# Fitting a minibinder to the basic face of a Geothrix HPF/RaiA protein

The surface covered by this 94-residue minibinder consisted of an arginine-rich helix, the strands beside it and a neighbouring loop. It belongs to an HPF/RaiA family ribosome-associated protein from Geothrix. All structures and binding effects described here came from a prediction model, not from laboratory measurements.

Target sequence: MRIEVRSSGFTTSEALRAHLERRLGSAIARRADGILRLVVRMRDENGPRGGLDKRCRIEFELRGGPRQVVEAVAGDFYAAVDAASRRLGRAVDRALDRPLG

Starting binder: SAREERDRADAEADIAELREYLRAAREEGRSPYALRRMAELLKEAEEYLEREEYDEAFDTLDLILALYVPLFIDGRGDDEEDFEELLRELEAEQ

In silico complex, binder last:
Amino acid sequence: MRIEVRSSGFTTSEALRAHLERRLGSAIARRADGILRLVVRMRDENGPRGGLDKRCRIEFELRGGPRQVVEAVAGDFYAAVDAASRRLGRAVDRALDRPLG
Amino acid sequence: SAREERDRADAEADIAELREYLRAAREEGRSPYALRRMAELLKEAEEYLEREEYDEAFDTLDLILALYVPLFIDGRGDDEEDFEELLRELEAEQ
Repeated sequence: MRIEVRSSGFTTSEALRAHLERRLGSAIARRADGILRLVVRMRDENGPRGGLDKRCRIEFELRGGPRQVVEAVAGDFYAAVDAASRRLGRAVDRALDRPLG
Repeated sequence: SAREERDRADAEADIAELREYLRAAREEGRSPYALRRMAELLKEAEEYLEREEYDEAFDTLDLILALYVPLFIDGRGDDEEDFEELLRELEAEQ
């Protein structure tokens, strides 16, 4: 499984990168064999009023399946990573557990 | 069961986050049409969760997110025409 991490609008830190890697690993630990690739994009939308302006988007590719996307926005990147990673785990489980027609 | 407890917790977390998303959009003065339609979808997801229909709840929550980000974060317009066009596109992907 290949993992790419990209950021824009800010300079990522080692702490944030480590947090992301932990949350991704926890979210997909039981399903890693079914995943070919993850591309994580973190973007600071730089809202002048603050608010929900930190975005984490995870594109994932399943073995034998189409490319899919989950994402989250929040007031800080740790929260955005947490939510996007949780959604990733759920989306992967549901896609791999879906009955064949 | 452990699976059902996880699903309920995940759905409750999504619902709480989407309430915050809609509150933030309302404070920014976003389209009342889009906000009303998304609030209706959120209530529908809550009703699915109450009935323990987790797949339906997640499908609805994912739809709200698929509408919210392009309309309110990515700068696509959010009036009635923009909302209904995006909804039509998302429904065609099913």

At the start, binder helices 1 and 3 faced the target. Their acidic residues D14, E17, D55, D59 and D62 lay along target R86, R87, R90 and R94, while binder Y21 rested on target L52 and V73. Every substitution below was in the binder, and each mutant was built on and compared with the baseline, meaning the best design up to that point.

## 1. L65V and P70Q

With L65V and P70Q applied, predicted binding was enhanced. In helix 3, L65 had packed against target R87, whereas the shorter valine only grazed R87 and E71. Position 70 had no stable target contact either way, and binder D10 and D55 lost backbone hydrogen bonds. The contacts did not explain the gain, though removing a proline may have suited the helix. This mutant became the baseline.

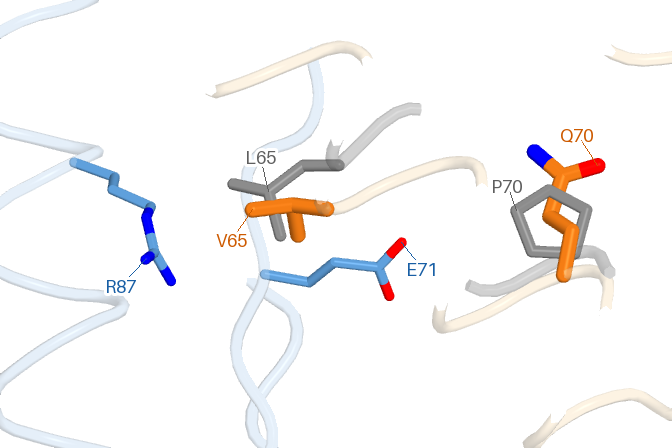
L65V and P70Q near target E71 and R87, with old side chains in gray, new ones in orange and target residues in blue. In every panel, a dashed line is a polar contact in that particular model; the text goes by what most predictions agree on, which may be fewer bonds.

## 2. R3K and Y21F

The binder bearing R3K and Y21F was predicted to stick far worse than the baseline. In helix 1, K3 lost the arginine's salt bridge to target D97. F21 still lay against target L52 and V73 but, lacking a hydroxyl, gave up the hydrogen bond to the V73 backbone, and the pose shifted. Either loss could have mattered.

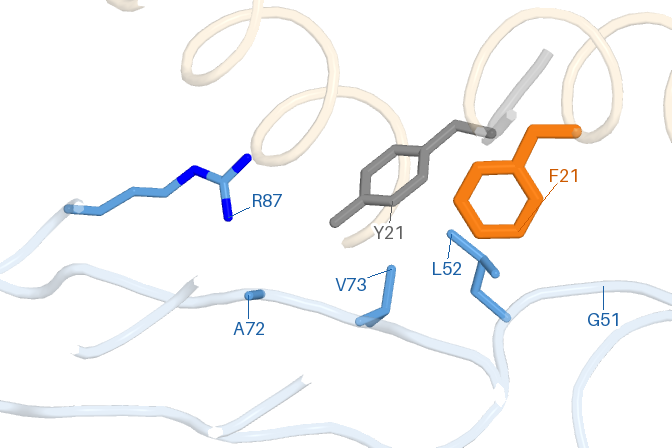
Y21F beside target G51, L52 and V73.

## 3. Y21R and I73R

The Y21R and I73R mutant bound far less tightly than the baseline in the model. Y21 had contacted target L52 and V73, and I73 in helix 3 had leaned on target E45. No reliable pose emerged, so the new contacts were unknown. Extra positive charge was plausibly a poor match for this basic surface.

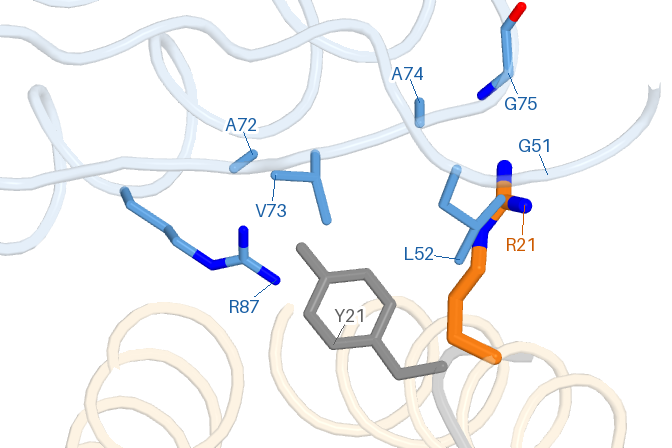
Y21R laid onto the earlier pose, near target L52, V73 and A74.

## 4. A13T and E20V

Computed binding with A13T and E20V worsened sharply. T13 kept alanine's contact with target R86, but V20 lost glutamate's packing against target L52. Elsewhere in helix 1, A24 also left L52 and D14 lost its salt bridge to target R90, suggesting a loosening along the helix.

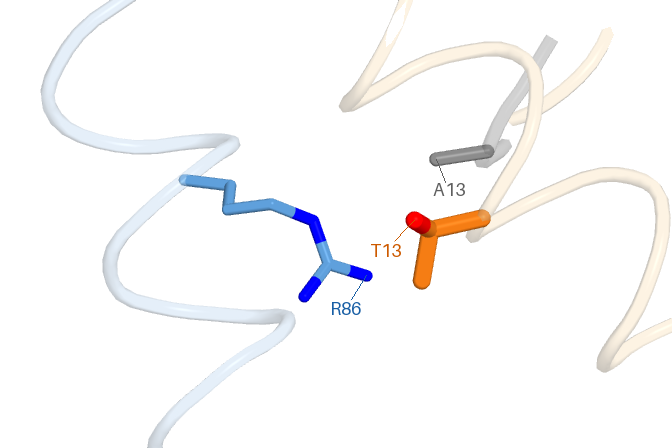
A13T next to target R86.

## 5. Y21I and V69N

The model estimated that Y21I and V69N greatly diminished binding. It could not place this mutant with confidence. Isoleucine cannot reproduce tyrosine's hydrogen bond to target V73, and asparagine put a polar group where V69 in helix 3 had packed against target E71, so both helices may have lost their footing on the strand.

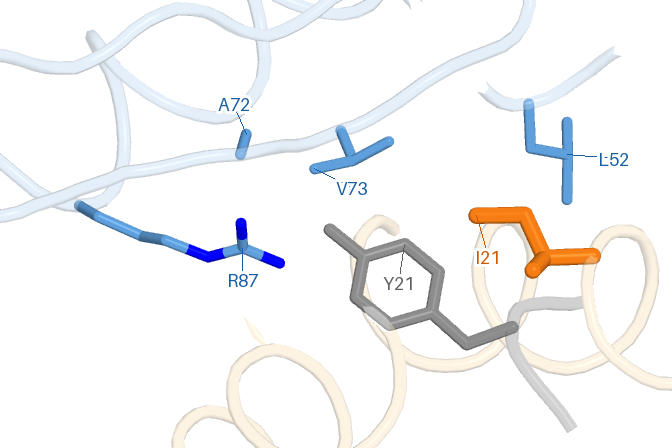
Y21I with target L52, A72, V73 and R87.

## 6. D10E and E20R

When it came to D10E and E20R, predicted binding got much worse. E10 turned a packing contact with target R86 into a salt bridge, but R20 lost touch with target L52. The pose shifted, costing binder D14 its bridge to R90, E17 its bridge to R86 and Y21 its hydrogen bond. As in mutant 4, replacing E20 was a plausible cause, though not an isolated one.

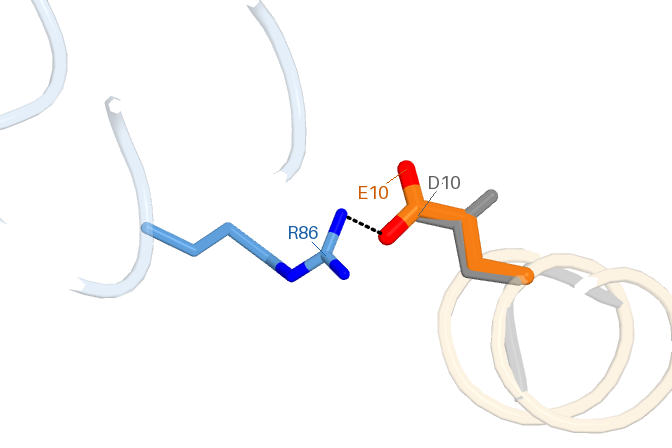
D10E beside target R86, with the old binder laid onto the new pose.

## 7. D14T and Y68F

With D14T and Y68F applied, modelled binding was greatly reduced. D14 had formed salt bridges with target R86, R87 and R90, whereas threonine made no lasting contact. The binder adopted a different pose, with position 68 in helix 3 moving from target V73 to L52. Losing a carboxylate amid the arginines probably removed an anchor.

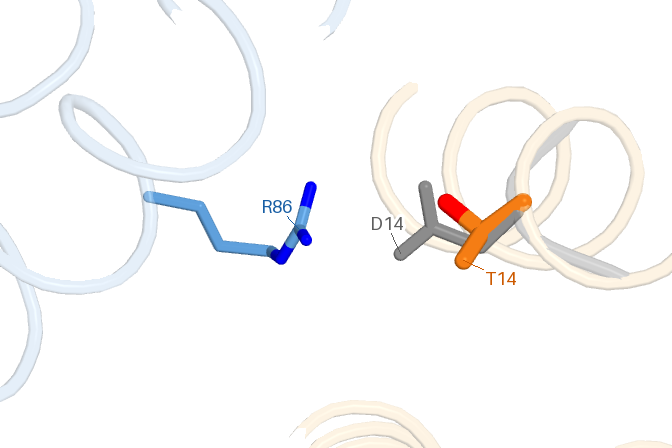
D14T near target R86, with the old binder superimposed on the new pose.

## 8. D14Q and E28L

The binder carrying D14Q and E28L was expected to hold the target far worse than the baseline. Neutral Q14 merely brushed target R86, and L28, further along helix 1, lost glutamate's faint contact with target P48 and G51. The pose was again different, suggesting that polarity alone could not replace the charge of D14.

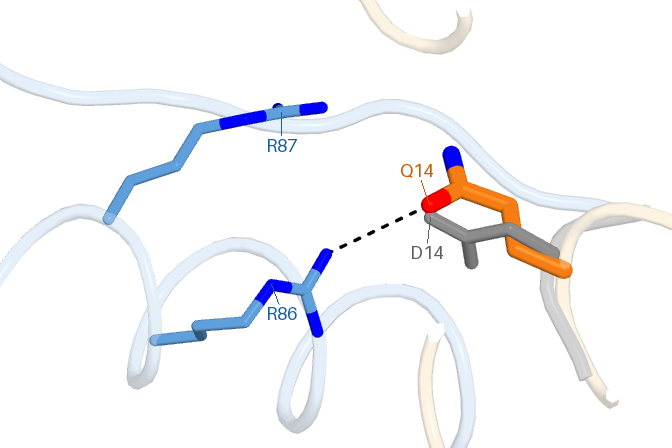
D14Q near target R86 and R87, with the old binder laid onto the new pose.

## 9. A13L and E17R

The A13L and E17R mutant was predicted to bind much less tightly than the baseline. L13 lost alanine's packing against target R86. E17 had bridged to target R86 and R87, but R17 only skimmed target A79, and the shifted pose drew Y21 off target V73. Repulsion between arginines was a likely contributor.

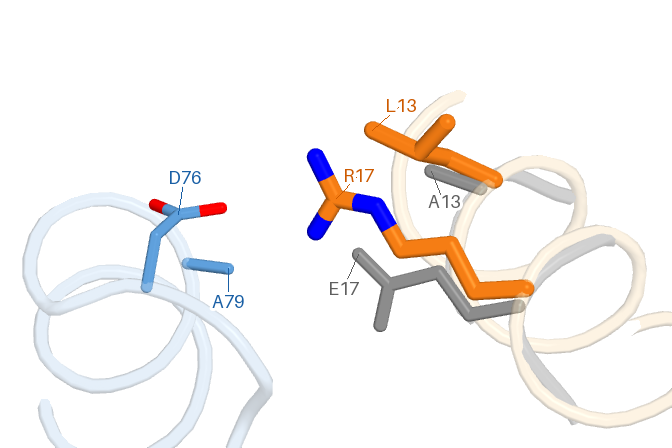
E17R and A13L with target D76 and A79, the old binder overlaid on the new pose.

## 10. Y21R and F58M

Predicted binding with Y21R and F58M fell steeply. In helix 3, M58 rested on target R90 as phenylalanine had. R21 exchanged the hydrogen bond to target V73 for one to the L52 backbone and bridged to target D53. However, the pose shifted, separating binder E17 from R86 and A24 from L52, and the new contacts apparently did not compensate.

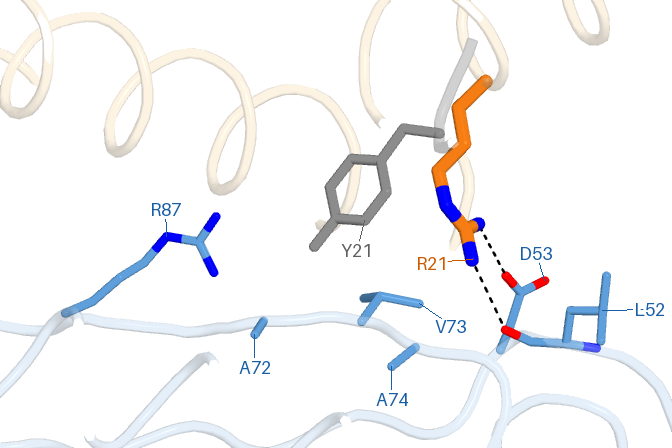
Y21R among target L52, D53 and V73.

## 11. D14I and L18A

By the model's estimate, D14I and L18A diminished binding. I14 packed against target R86 but could form none of aspartate's salt bridges, and A18 lost leucine's light touch on target R87. The drop was smaller than for the earlier D14 mutants, perhaps because the binder stayed in place.

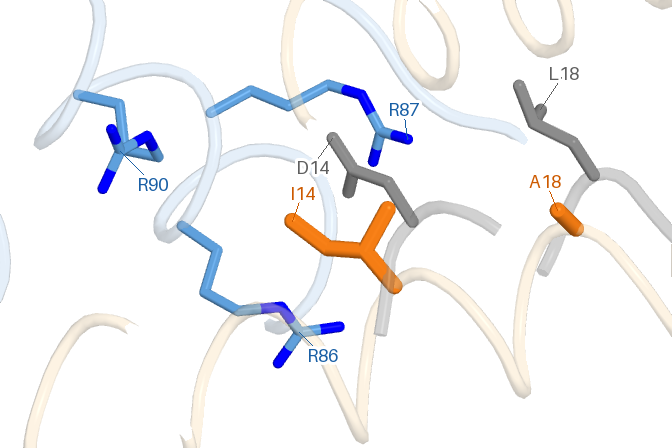
D14I and L18A facing target R86, R87 and R90.

## 12. Y21I and Y68W

As for Y21I and Y68W, computed binding got far worse. Both tyrosines had contacted target V73, and neither replacement did. I21 retained only target L52, while W68 lay against G51 and L52 and hydrogen-bonded to the L52 backbone. Binder D14 and D74 also lost bridges to target R87 and R55, respectively. Loop contact seemed a poor exchange for strand contact.

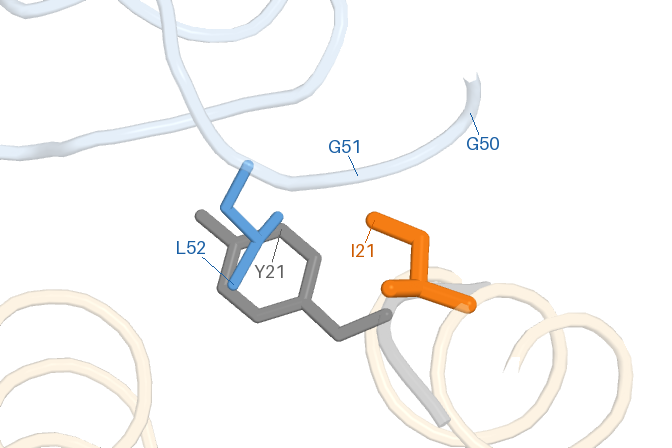
Y21I near target G50, G51 and L52, with the old binder laid onto the new pose.

## 13. Y21R and D62E

With Y21R and D62E in place, expected binding was strongly reduced. In helix 3, E62 preserved aspartate's salt bridge to target R90. R21 again reached target D53 and the L52 backbone in a shifted pose, while binder D14 lost R90 and E17 lost R86. Arginine here may have pulled helix 1 out of register.

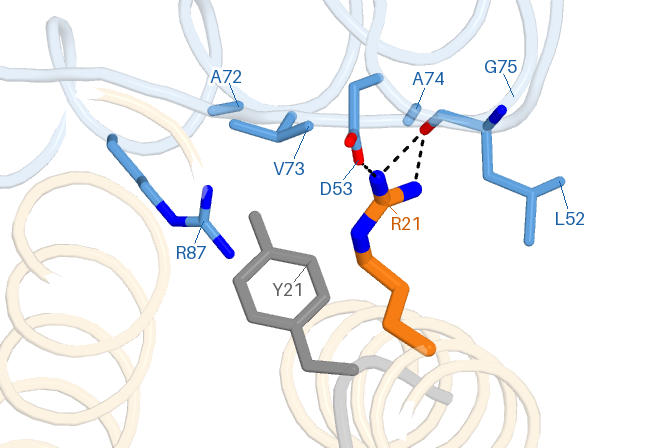
Y21R with target L52, D53, V73 and A74.

## 14. D10E and I73V

The binder bearing D10E and I73V was predicted to stick better than the baseline. E10 kept its packing against target R86 and, being longer, reached R90 for a salt bridge. Binder position 73 moved from target E45 to R55, and binder R23, A24 and E28 gained contacts with the target loop at R49 and G50. Given mutant 6, any benefit from D10E seemed to depend on context. Both substitutions entered the baseline.

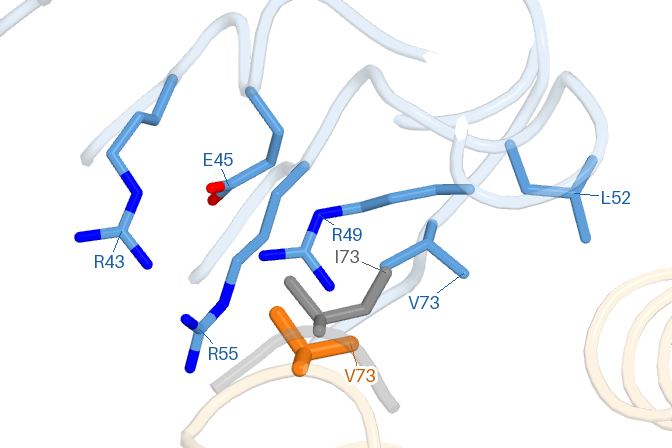
Binder I73V with target E45, R49 and R55.

## 15. E17I and A24T

The E17I and A24T mutant was modelled as binding far less tightly than the new baseline. I17 gave up the salt bridges to target R86 and R87, barely reaching R86. T24 lost alanine's fit against target G50 and L52, and the loop hydrogen bonds from binder R23 and E28 disappeared. A branched side chain may have been too bulky there.

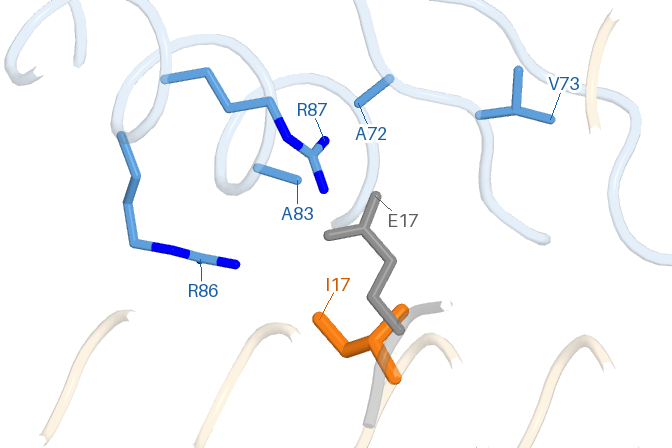
E17I near target A83, R86 and R87.

## 16. A45G and V69I

Predicted binding with A45G and V69I improved. Position 45, in helix 2, made no persistent target contact before or after. V69 had touched only target E71, whereas the larger isoleucine covered E71, A72 and V73, and binder V65 settled against target R87. Fuller packing on the strand was the likelier explanation, although neither substitution was tested alone. Both were carried forward.

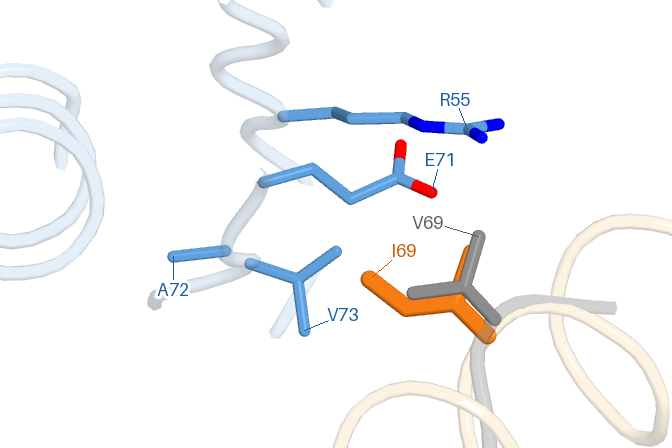
V69I against target E71, A72 and V73.

## 17. E10Q and R30K

The model estimated that E10Q and R30K left binding about unchanged. Q10 stayed against target R86 and replaced the salt bridge to R90 with a hydrogen bond. Binder loop residue R30 had sat near the like-charged target R49, while K30 made no regular contact. A small loss and a small relief may have cancelled, or neither mattered much. The baseline was kept.

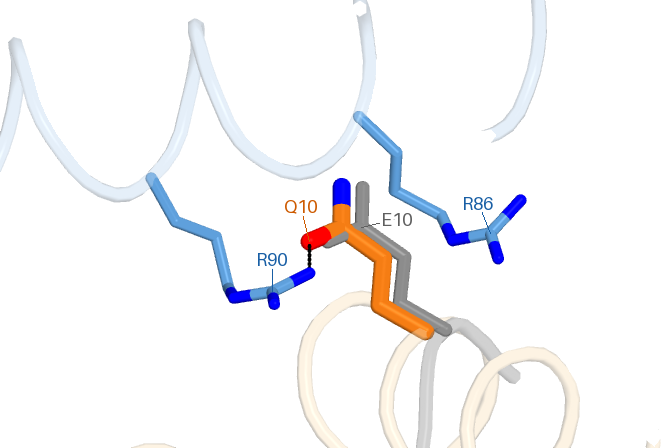
E10Q beside target R86 and R90.

## 18. D14H and D74E

When it came to D14H and D74E, modelled binding got much worse. H14 packed against and hydrogen-bonded to target R87 but lacked aspartate's salt bridges. In helix 3, E74 kept the bridge to target R55 and added R43. That apparently could not offset a shifted pose in which binder E10 lost its bridge to R90, and R23 and A24 left target G50.

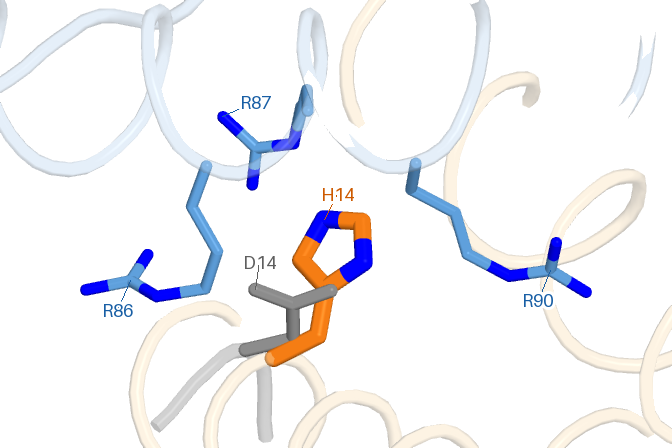
D14H among target R86, R87 and R90.

## 19. E10S and Y68E

With E10S and Y68E applied, predicted binding was greatly reduced. S10 traded the bridge to target R90 for a hydrogen bond, much as the tolerated Q10 had, which cast suspicion on Y68E. E68 still touched target V73 but put a charge against that nonpolar side chain. Binder Y21 also lost its hydrogen bond, and R23 and A24 lost target G50.

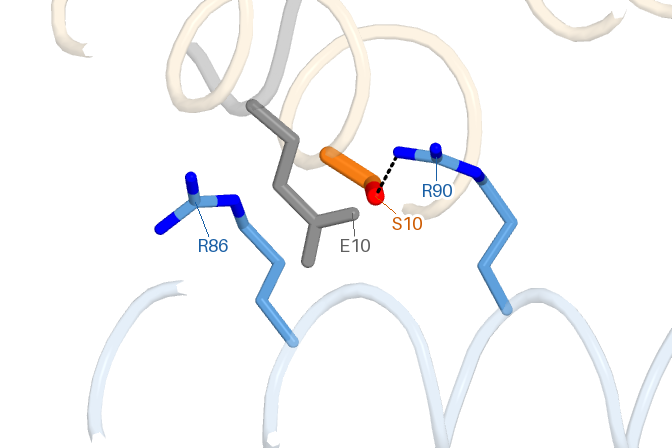
E10S beside target R86 and R90.

## What this target wants from a binder

The best design was mutant 16, carrying D10E, A45G, L65V, V69I, P70Q and I73V. It was predicted to bind far better than the start, with a confidently modelled interface.

Final binder: SAREERDRAEAEADIAELREYLRAAREEGRSPYALRRMAELLKEGEEYLEREEYDEAFDTLDLIVALYIQLFVDGRGDDEEDFEELLRELEAEQ

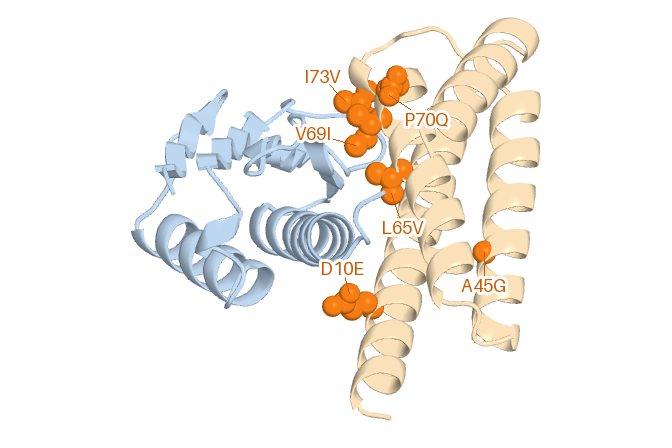
The final complex, with the target in pale blue, the binder in pale orange and side chains that differ from the start as orange spheres.

The predictions favored acidic side chains facing the target's arginines, especially binder D14 and E17 against R86 and R87, with D14 also reaching R90. Binder D59, D62 and D74 supplied further salt bridges. Glutamate suited position 10, though glutamine was tolerated alongside R30K.

On the target's strands and loop, they favored tyrosine at binder position 21 for both packing and hydrogen bonding, supported by Y68, a hydrophobic I69 and valine at 73. A small A24 sat against the loop, whose backbone was held by binder R23 and E28.

Because substitutions came in pairs, individual roles remained inferences. Still, the predictions argued against replacing D14, E17, E20, Y21 or Y68, adding arginine to the contact face of helix 1, or gaining a new salt bridge at the price of displacing that helix.